# Substitutions in a minibinder against peptidoglycan-associated lipoprotein

The target was peptidoglycan-associated lipoprotein from Alphaproteobacteria. Its site lay along a helix bearing both polar and nonpolar side chains, together with neighbouring loops.

Target sequence: MYIFKTISAFIFSIFFLYSCTQQGAMEDVTTGLYEKGEMSYLDKQMTIPAKVYFDYDQYLITDMAQNTLDMQITWLEANPSKYILIEGHCDERGTREYNLALGERRANAVIEYLSSMGIAEGRLNTVSYGKERPDMEGSYSDAWQKNRRSVTTVDVDR

Starting binder, a 66-residue helical design: SEAERQARILSLNKQINKLLRAGKGPEEIAELLRQLAEVDPEEAGFMADFVVAYREQKAEAEREEQ

Predicted starting complex, target first:
């Protein structure tokens, strides 16, 4: 069967390329040189994105956010001893008090999605930073879009 | 359209994640990865790497339980 041989060779080739690419990336990650606003990972080896994004003044989990959260869920199932802190963040517009509440709603929406997919709520916790921790400084559309986010982090204190 | 292309990518990713969580064999996932590669080769590469890494981490976790 030509299809089986072709598929097997493709998978092995991807595995080989993955090993070469990750060797360079692993050195960068082991130094801990992530800057605020750069790509961050929930798991550096699996390259799982830590951030999901929201539309202005909303806490709805979009289809794009679900794609990222599904990978995080798959990882959480493979790593059952890990506890997770979900950070909620906003862009600069509005009062600090309003954005603190909106960040909390965003983090809660993420937790509700993760728990609806089978992750035990006891593994999950939230914090809201409102607009106080921007990923990108500036009063313009691209900065605001990058700041409307939730960040999934491993809770190392647990 | 671009919206239809994005919807197909997200649908394929969701199917791959579902099969992976269910412990399905590599041939079913490989077919979905092949279909994904026809739509977006970079995304297919990313998802293939994700599948390989997940299986390695799950196998390691199962060994530690013994």
């Amino acid at each position: 069967m030509y299809i089986f041989k072709t598929i097997s060779a493709f998978i092995f080739s991807i595995f080989f390329l993955y090993s070469c690419t990750q060797q360079g990336a692993m050195e960068d990650v082991t130094t801990g040189l992530y800057e605020k606003g750069e790509m961050s990972y929930l798991d550096k080896q699996m390259t799982i994105p830590a951030k999901v994004y929201f539309d202005y003044d909303q806490y709805l989990i979009t289809d794009m956010a679900q794609n990222t959260l599904d990978m995080q869920i798959t990882w959480l199932e493979a790593n059952p001893s890990k506890y997770i802190l979900i950070e909620g963040h906003c862009d600069e517009r509005g009062t600090r008090e309003y954005n603190l509440a909106l960040g909390e709603r965003r983090a809660n929406a993420v937790i509700e999605y993760l728990s609806s997919m089978g992750i035990a709520e006891g593994r999950l916790n939230t914090v809201s930073y409102g607009k106080e921790r921007p990923d990108m400084e500036g009063s313009y559309s691209d900065a605001w879009q990058k700041n409307r986010r939730s960040v999934t982090t491993v809770d190392v204190d647990r | 359209s671009e919206a239809e292309r994005q919807a197909r990518i997200l649908s394929l990713n969701k199917q791959i994640n579902k099969l992976l969580r269910a412990g399905k064999g590599p041939e079913e996932i490989a077919e979905l990865l092949r279909q994904l590669a026809e739509v977006d080769p970079e995304e297919a590469g990313f998802m293939a790497d994700f599948v390989v890494a997940y299986r390695e981490q799950k196998a390691e976790a199962e060994r530690e339980e013994q």

All structures and outcomes here came from computational prediction, and none was measured in an experiment.

## Threonine in place of Phe50

With threonine in place of the binder's Phe50, interaction with the target was predicted to be disfavoured. From helix 3, the ring had rested against target Met46, Ile48, Met71 and Thr74. The variant could not be placed reliably, perhaps because threonine was too small and polar for this largely hydrophobic patch.

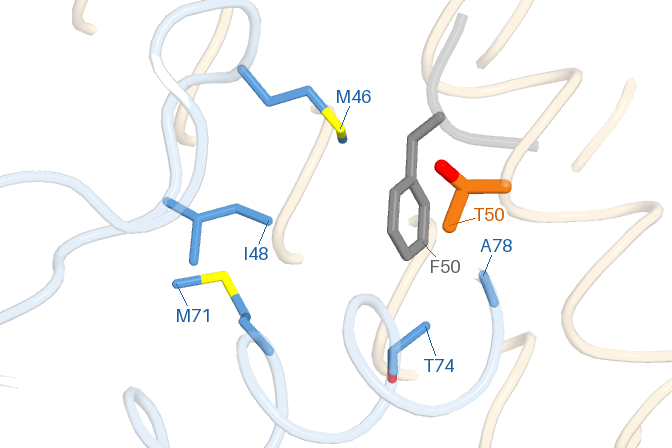
Threonine (orange) in place of binder Phe50 (gray), with target Met46, Ile48, Met71 and Thr74 in blue. Here and below, any dashes link polar atoms that lie close in one sampled model; a bond that most other predictions lack is treated as absent in the text.

## Phenylalanine in place of Gln57

For phenylalanine in place of Gln57, the computed binding verdict was unfavourable. This helix 3 glutamine had hydrogen-bonded to target Asp43 and Asn79 and touched target Met46. No dependable pose emerged, possibly because the starting arrangement relied on bonds that phenylalanine could not make.

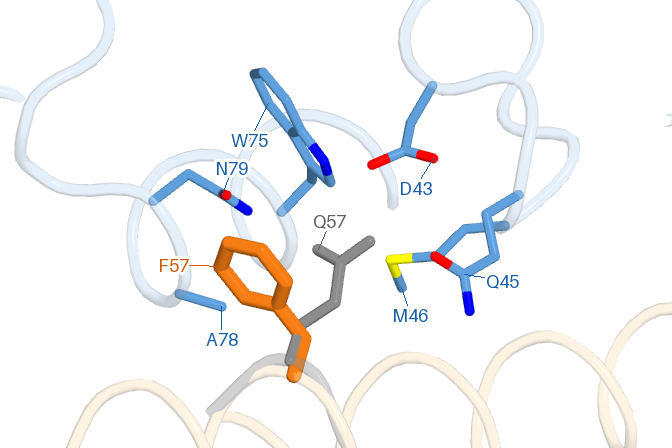
Phenylalanine in place of Gln57, overlaid on the earlier pose near target Asp43, Met46 and Asn79.

## Leucine in place of Phe50, valine in place of Ala53

Judged against the running best, this helix 3 pair conferred greatly diminished predicted binding. Both original residues had touched target Met46, with binder Phe50 also covering the adjoining patch. The variant's placement was uncertain, and the old contacts did not explain why two nonpolar replacements cost so much.

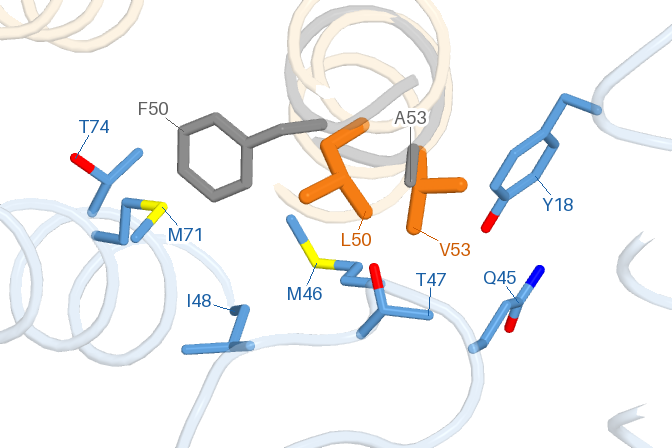
Leucine and valine in place of Phe50 and Ala53, on the earlier pose near target Met46, Ile48 and Met71.

## Glycine in place of Asn13, isoleucine in place of Leu20, glutamate in place of Tyr54 and Gln57

This variant, set against the running best, was modelled as a far weaker binder, with no reliable pose. On helix 1, Asn13 had hydrogen-bonded to target Asn67, and Leu20 had grazed target Thr74. On helix 3, Tyr54 had lain against target Thr74 and Ala78. Lost packing, a more flexible helix, or repulsion between binder Glu57 and target Asp43 could each have contributed.

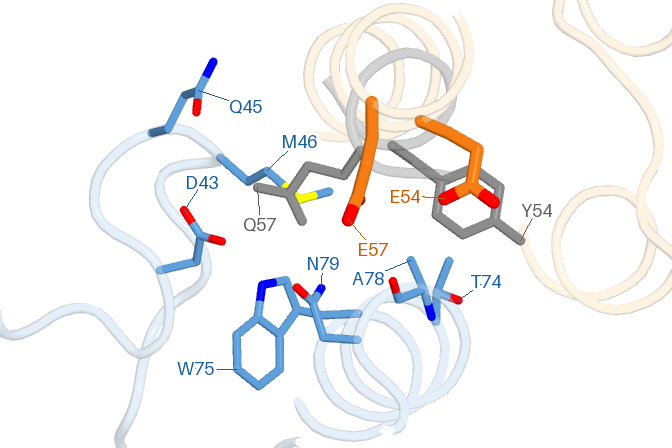
Glutamates in place of Tyr54 and Gln57, on the earlier pose near target Asp43, Thr74, Ala78 and Asn79.

## Glutamate in place of Gln6

Of the running best and the Glu6 variant, neither was predicted to be clearly the better binder. The pose shifted, but both versions of this helix 1 residue only brushed target Met64, which probably left the added charge little to act on. The substitution was not kept.

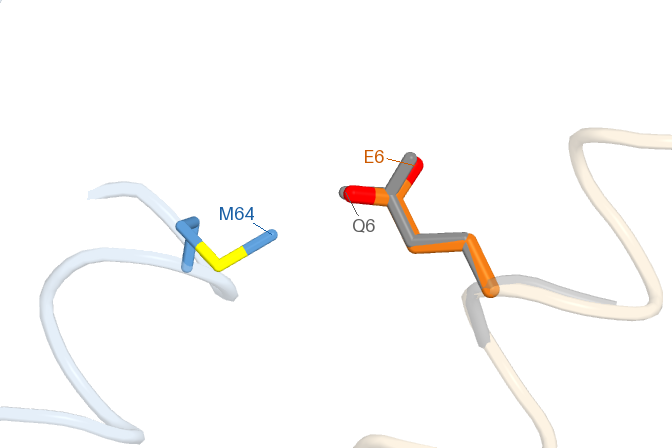
Glutamate in place of Gln6 beside target Met64, with the old binder overlaid on the new pose.

## Phenylalanine in place of Leu10, valine in place of Asn13, lysine in place of Arg21, aspartate in place of Glu27

When these substitutions were introduced, the modelled complex was much weaker. On helix 1, Leu10 had nestled against target Asp63, Met64 and Asn67. Binder Arg21 had formed a salt bridge with target Glu77 and a hydrogen bond to the target Met117 backbone, a combination lysine might struggle to reproduce. Valine removed binder Asn13's amide, while Glu27, on helix 2, had no lasting contact to lose. The variant lacked a trustworthy pose, and no single cause could be isolated.

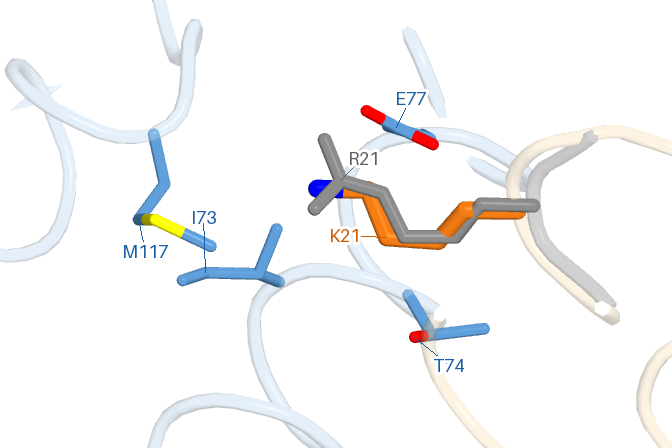
Lysine in place of Arg21, on the earlier pose near target Ile73, Thr74, Glu77 and Met117.

## Isoleucine in place of Ala30, leucine in place of Ala53

Under this variant, interaction with the target was expected to be disfavoured. Binder Ala30, on helix 2, had skimmed target Ile7, and binder Ala53 had sat against target Met46. Either larger side chain may have fitted poorly, though the placement was too uncertain to tell.

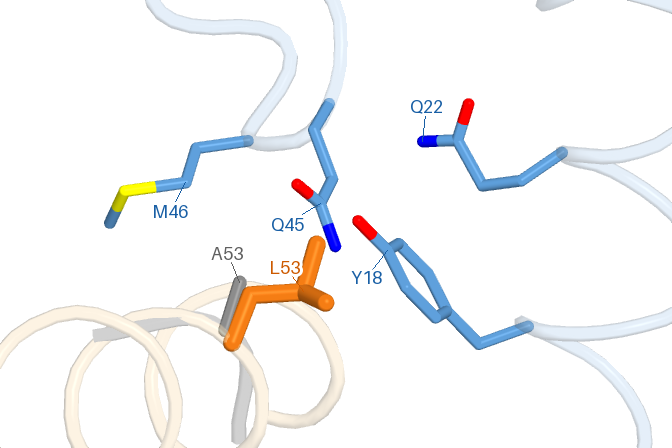
Leucine in place of Ala53, on the earlier pose near target Gln45 and Met46.

## Phenylalanine in place of Arg21, arginine in place of Lys58

For this pair, the predicted binding verdict was strongly unfavourable, and no pose was convincing. Phenylalanine could not supply arginine's polar links to target Glu77 and Met117. That seemed the likelier cause, since Lys58 on helix 3 had scarcely reached target Ala78, but the substitutions were not tried separately.

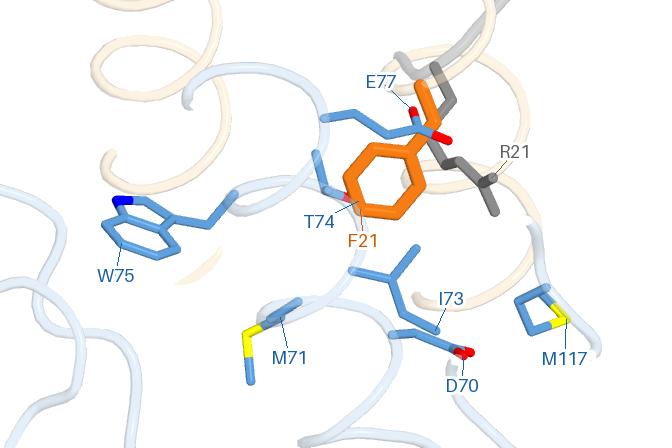
Phenylalanine in place of Arg21, on the earlier pose near target Ile73, Glu77 and Met117.

## Tyrosine in place of Arg21, glutamine in place of Glu27, threonine in place of Ala48, lysine in place of Ala53

Judged against the running best, this set sharply diminished computed binding and left the pose unresolved. Tyrosine removed the positive charge facing target Glu77, and lysine brought a charge toward the target's nonpolar Met46. Either could have hurt. Binder Glu27 and Ala48 had made no persistent target contacts.

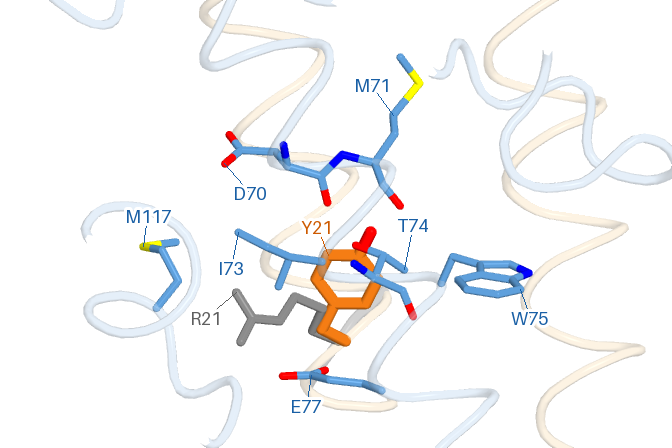
Tyrosine in place of Arg21, on the earlier pose near target Thr74, Glu77 and Met117.

## Valine in place of Ala30

The Val30 variant was predicted to be a weaker binder than the running best, and could not be positioned with confidence. Alanine's faint contact with target Ile7 did not explain this. Valine, like the isoleucine tried here, branches close to the backbone and may have suited helix 2 less well.

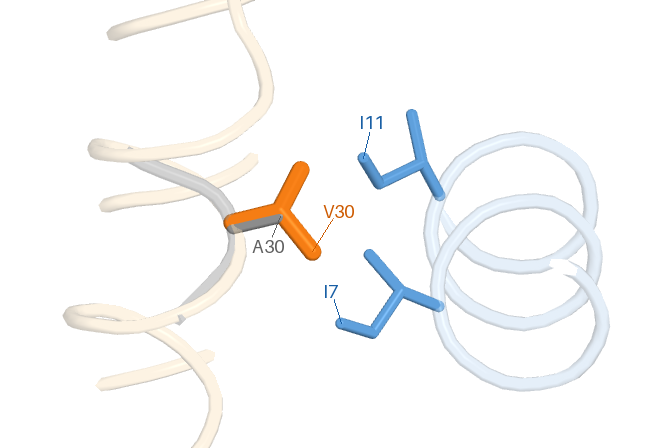
Valine in place of Ala30, on the earlier pose near target Ile7 and Ile11.

## Tyrosine in place of Phe46

Between the running best and the Tyr46 variant, predicted binding was about equal. This helix 3 ring still lay against target Thr47 and Met71 and added a hydrogen bond to the Thr47 backbone. In the shifted pose, binder Lys14 also bonded to target Tyr113. The extra bonds brought no clear benefit, and phenylalanine stayed.

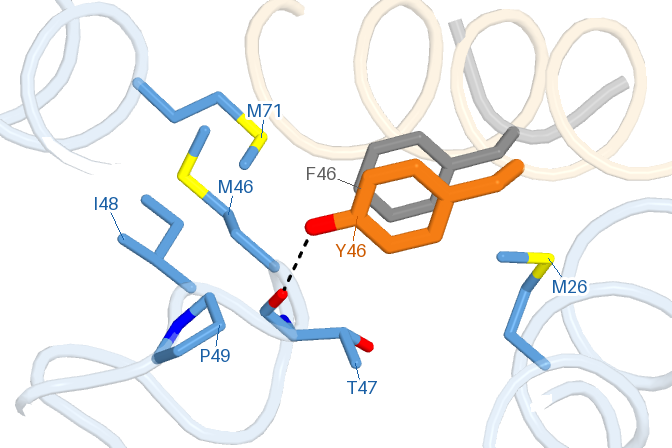
Tyrosine in place of binder Phe46, with target Met46, Thr47 and Met71.

## Glutamine in place of Asn13

When glutamine was introduced in place of Asn13, the computed complex was weaker and its geometry uncertain. Asparagine had hydrogen-bonded to target Asn67. Glutamine offered the same amide on a longer, more flexible arm, suggesting that reach mattered. The starting design remained the running best.

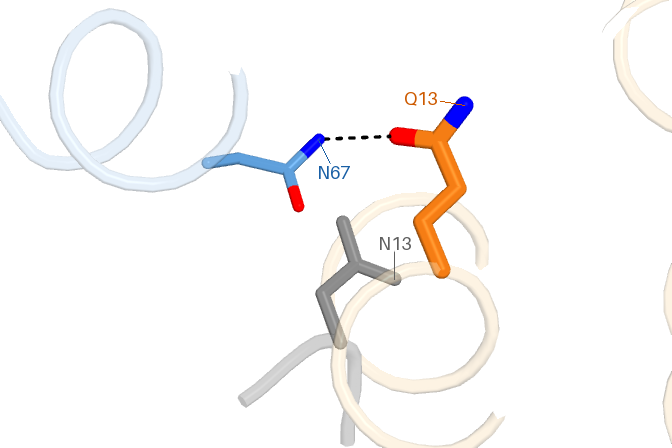
Glutamine in place of Asn13, with target Asn67.

## Phenylalanine in place of Asn17, valine in place of Ala53

Under this variant, interaction with the target was predicted to be strongly favoured. Asn17, on helix 1, had touched target Asp70 and hydrogen-bonded to target Thr74. In a shifted pose, phenylalanine gave up that bond and lay against target Asp70 and Met71, while valine kept alanine's contact with target Met46. Covering methionine with a ring plausibly helped, although neither substitution was tried alone. Both were carried into the new running best.

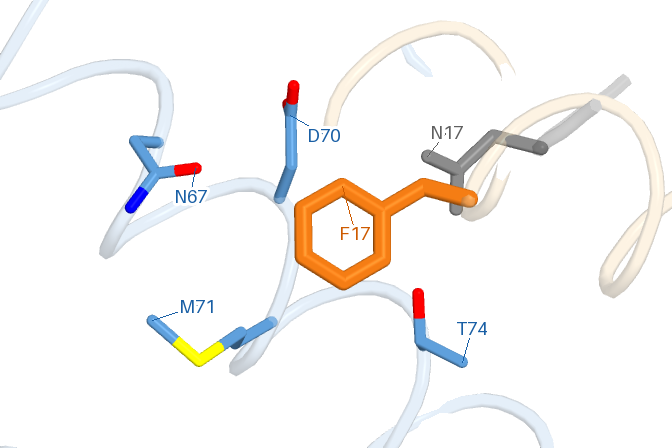
Phenylalanine in place of Asn17, with target Asp70, Met71 and Thr74.

## Lysine in place of Phe46

For lysine in place of binder Phe46, the modelled binding verdict was strongly unfavourable. The pose moved, and lysine found no stable partner to replace the ring's contacts with target Thr47 and Met71. Together with the tolerated tyrosine, this suggested that the surface preferred a ring to a flexible, charged chain.

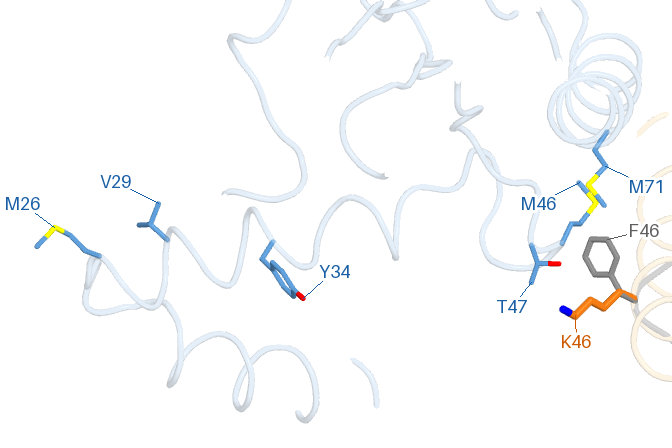
Lysine in place of binder Phe46, with target Met46, Thr47 and Met71.

## Serine in place of Phe17, methionine in place of Phe46

Compared with the running best, this pair conferred much poorer predicted binding, without a credible pose. Both binder rings had pressed against target Met71, so removing them together probably left that hydrophobic surface poorly covered.

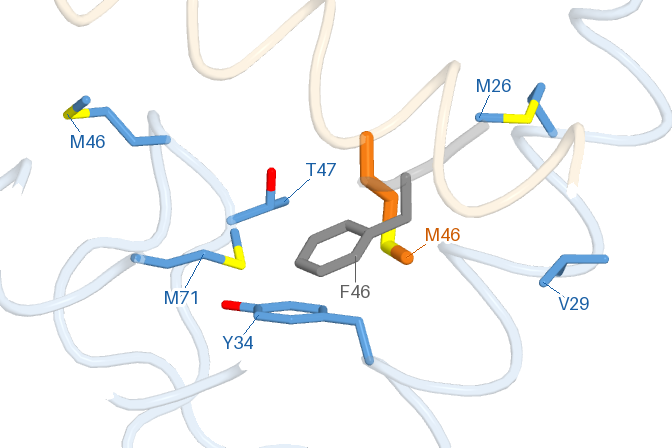
Methionine in place of binder Phe46, with target Met46, Thr47 and Met71.

## Leucine in place of Gln6 and Phe50, alanine in place of Glu56, phenylalanine in place of Gln57

This variant, set against the running best, was a stronger predicted binder, and all four substitutions were carried forward. Binder Gln6 had only grazed target Leu33, whereas Leu6 settled against target Met64, a good nonpolar match. Binder Leu50 retained target Met46, Met71 and Thr74 but lost Ile48. Binder Phe57 traded target Met46 and Asn79 for Ala78, and position 56 stayed out of regular contact.

As the pose shifted, binder Phe17 reached target Thr74 and binder Asp49 formed a salt bridge with target Lys44. Binder Lys14 lost its bridge to target Asp70, and binder Tyr54 left target Ala78. Leu50 and Phe57 had both appeared in poorer variants, so either their effects depended on context or the other substitutions outweighed them.

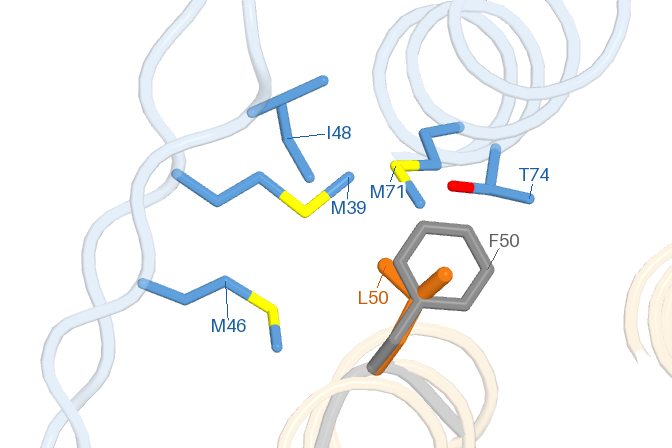
Leucine in place of Phe50 near target Met46, Met71 and Thr74, with the old binder overlaid on the new pose.

## Serine in place of Phe57

Of the running best and the Ser57 variant, the better predicted binder was the variant, which was kept. Phenylalanine had touched target Ala78, whereas serine sat against target Tyr41. Binder Val53 gained target Leu42, and binder Lys58 took over from Tyr54 in packing against target Glu77. The smaller residue may have let helix 3 fit the target loop better, offsetting the loss of the salt bridge to target Lys44.

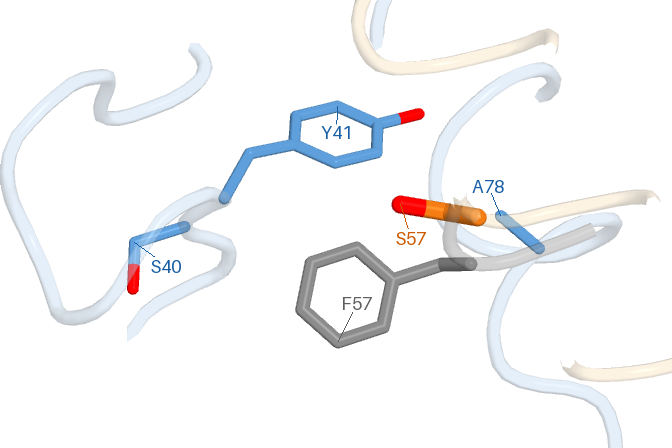
Serine in place of Phe57, with target Ser40, Tyr41 and Ala78.

## Proline in place of Leu10, methionine in place of Phe46

With this pair introduced, the predicted complex was weaker, and neither substitution was kept. Proline lost leucine's contacts with target Asp63, Met64 and Asn67, and binder Leu6 also left Met64. The new methionine preserved the ring's contacts with target Met46 and Met71, although binder Asp49 lost target Met46. Distortion of helix 1 by proline seemed plausible, but was not isolated.

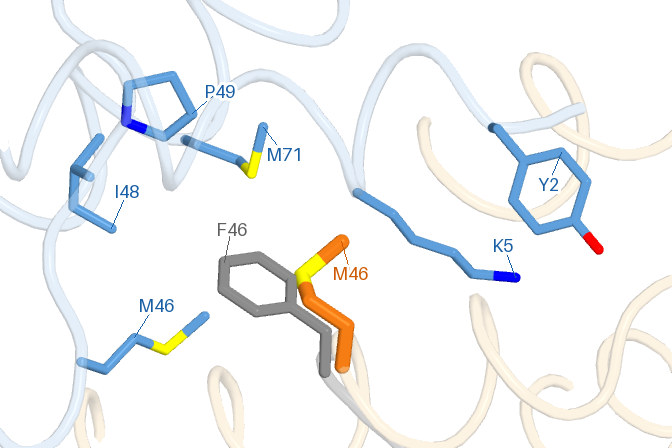
Methionine in place of binder Phe46, with target Met46, Ile48 and Met71.

## The final design and what the target favoured

The best design overall was the Ser57 variant: SEAERLARILSLNKQIFKLLRAGKGPEEIAELLRQLAEVDPEEAGFMADLVVVYRASKAEAEREEQ

It carried Leu6, Phe17, Leu50, Val53, Ala56 and Ser57. Its interface was modelled with confidence, and its predicted binding was far better than the starting design's.

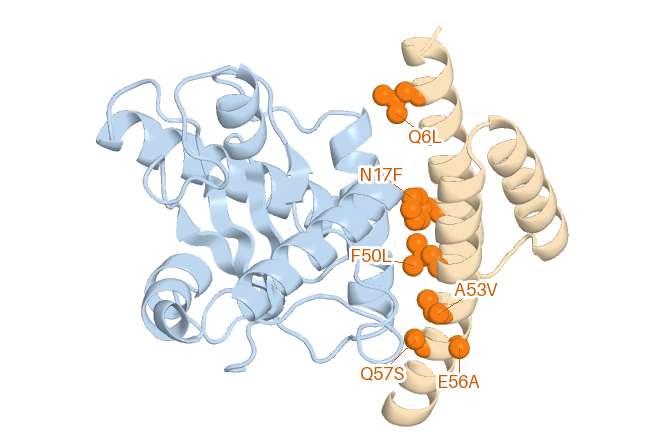
The final complex, with the target pale blue, the binder pale orange and side chains differing from the start as orange spheres.

The predictions favoured a hydrophobic face on binder helices 1 and 3, edged by polar contacts. On helix 1, that meant leucines at 6 and 10 against target Met64, and phenylalanine at 17 across target Asp70, Met71 and Thr74. It also meant a short amide at 13 for target Asn67, and arginine at 21 for target Glu77 and the Met117 backbone.

On helix 3, they favoured an aromatic ring at 46 against target Met46 and Met71, and nonpolar residues at 50 and 53 against the target's Tyr41, Leu42 and Met46 loop. Tyrosine at 54 met target Thr74 and Glu77, and a small serine at 57 suited target Tyr41. Several of these preferences rested only on combined substitutions.

Among single changes to the binder, the predictions argued against glutamine at 13, valine at 30, lysine at 46, threonine at 50 and phenylalanine at 57. Combined changes also suggested avoiding proline in helix 1 and the replacement of Arg21.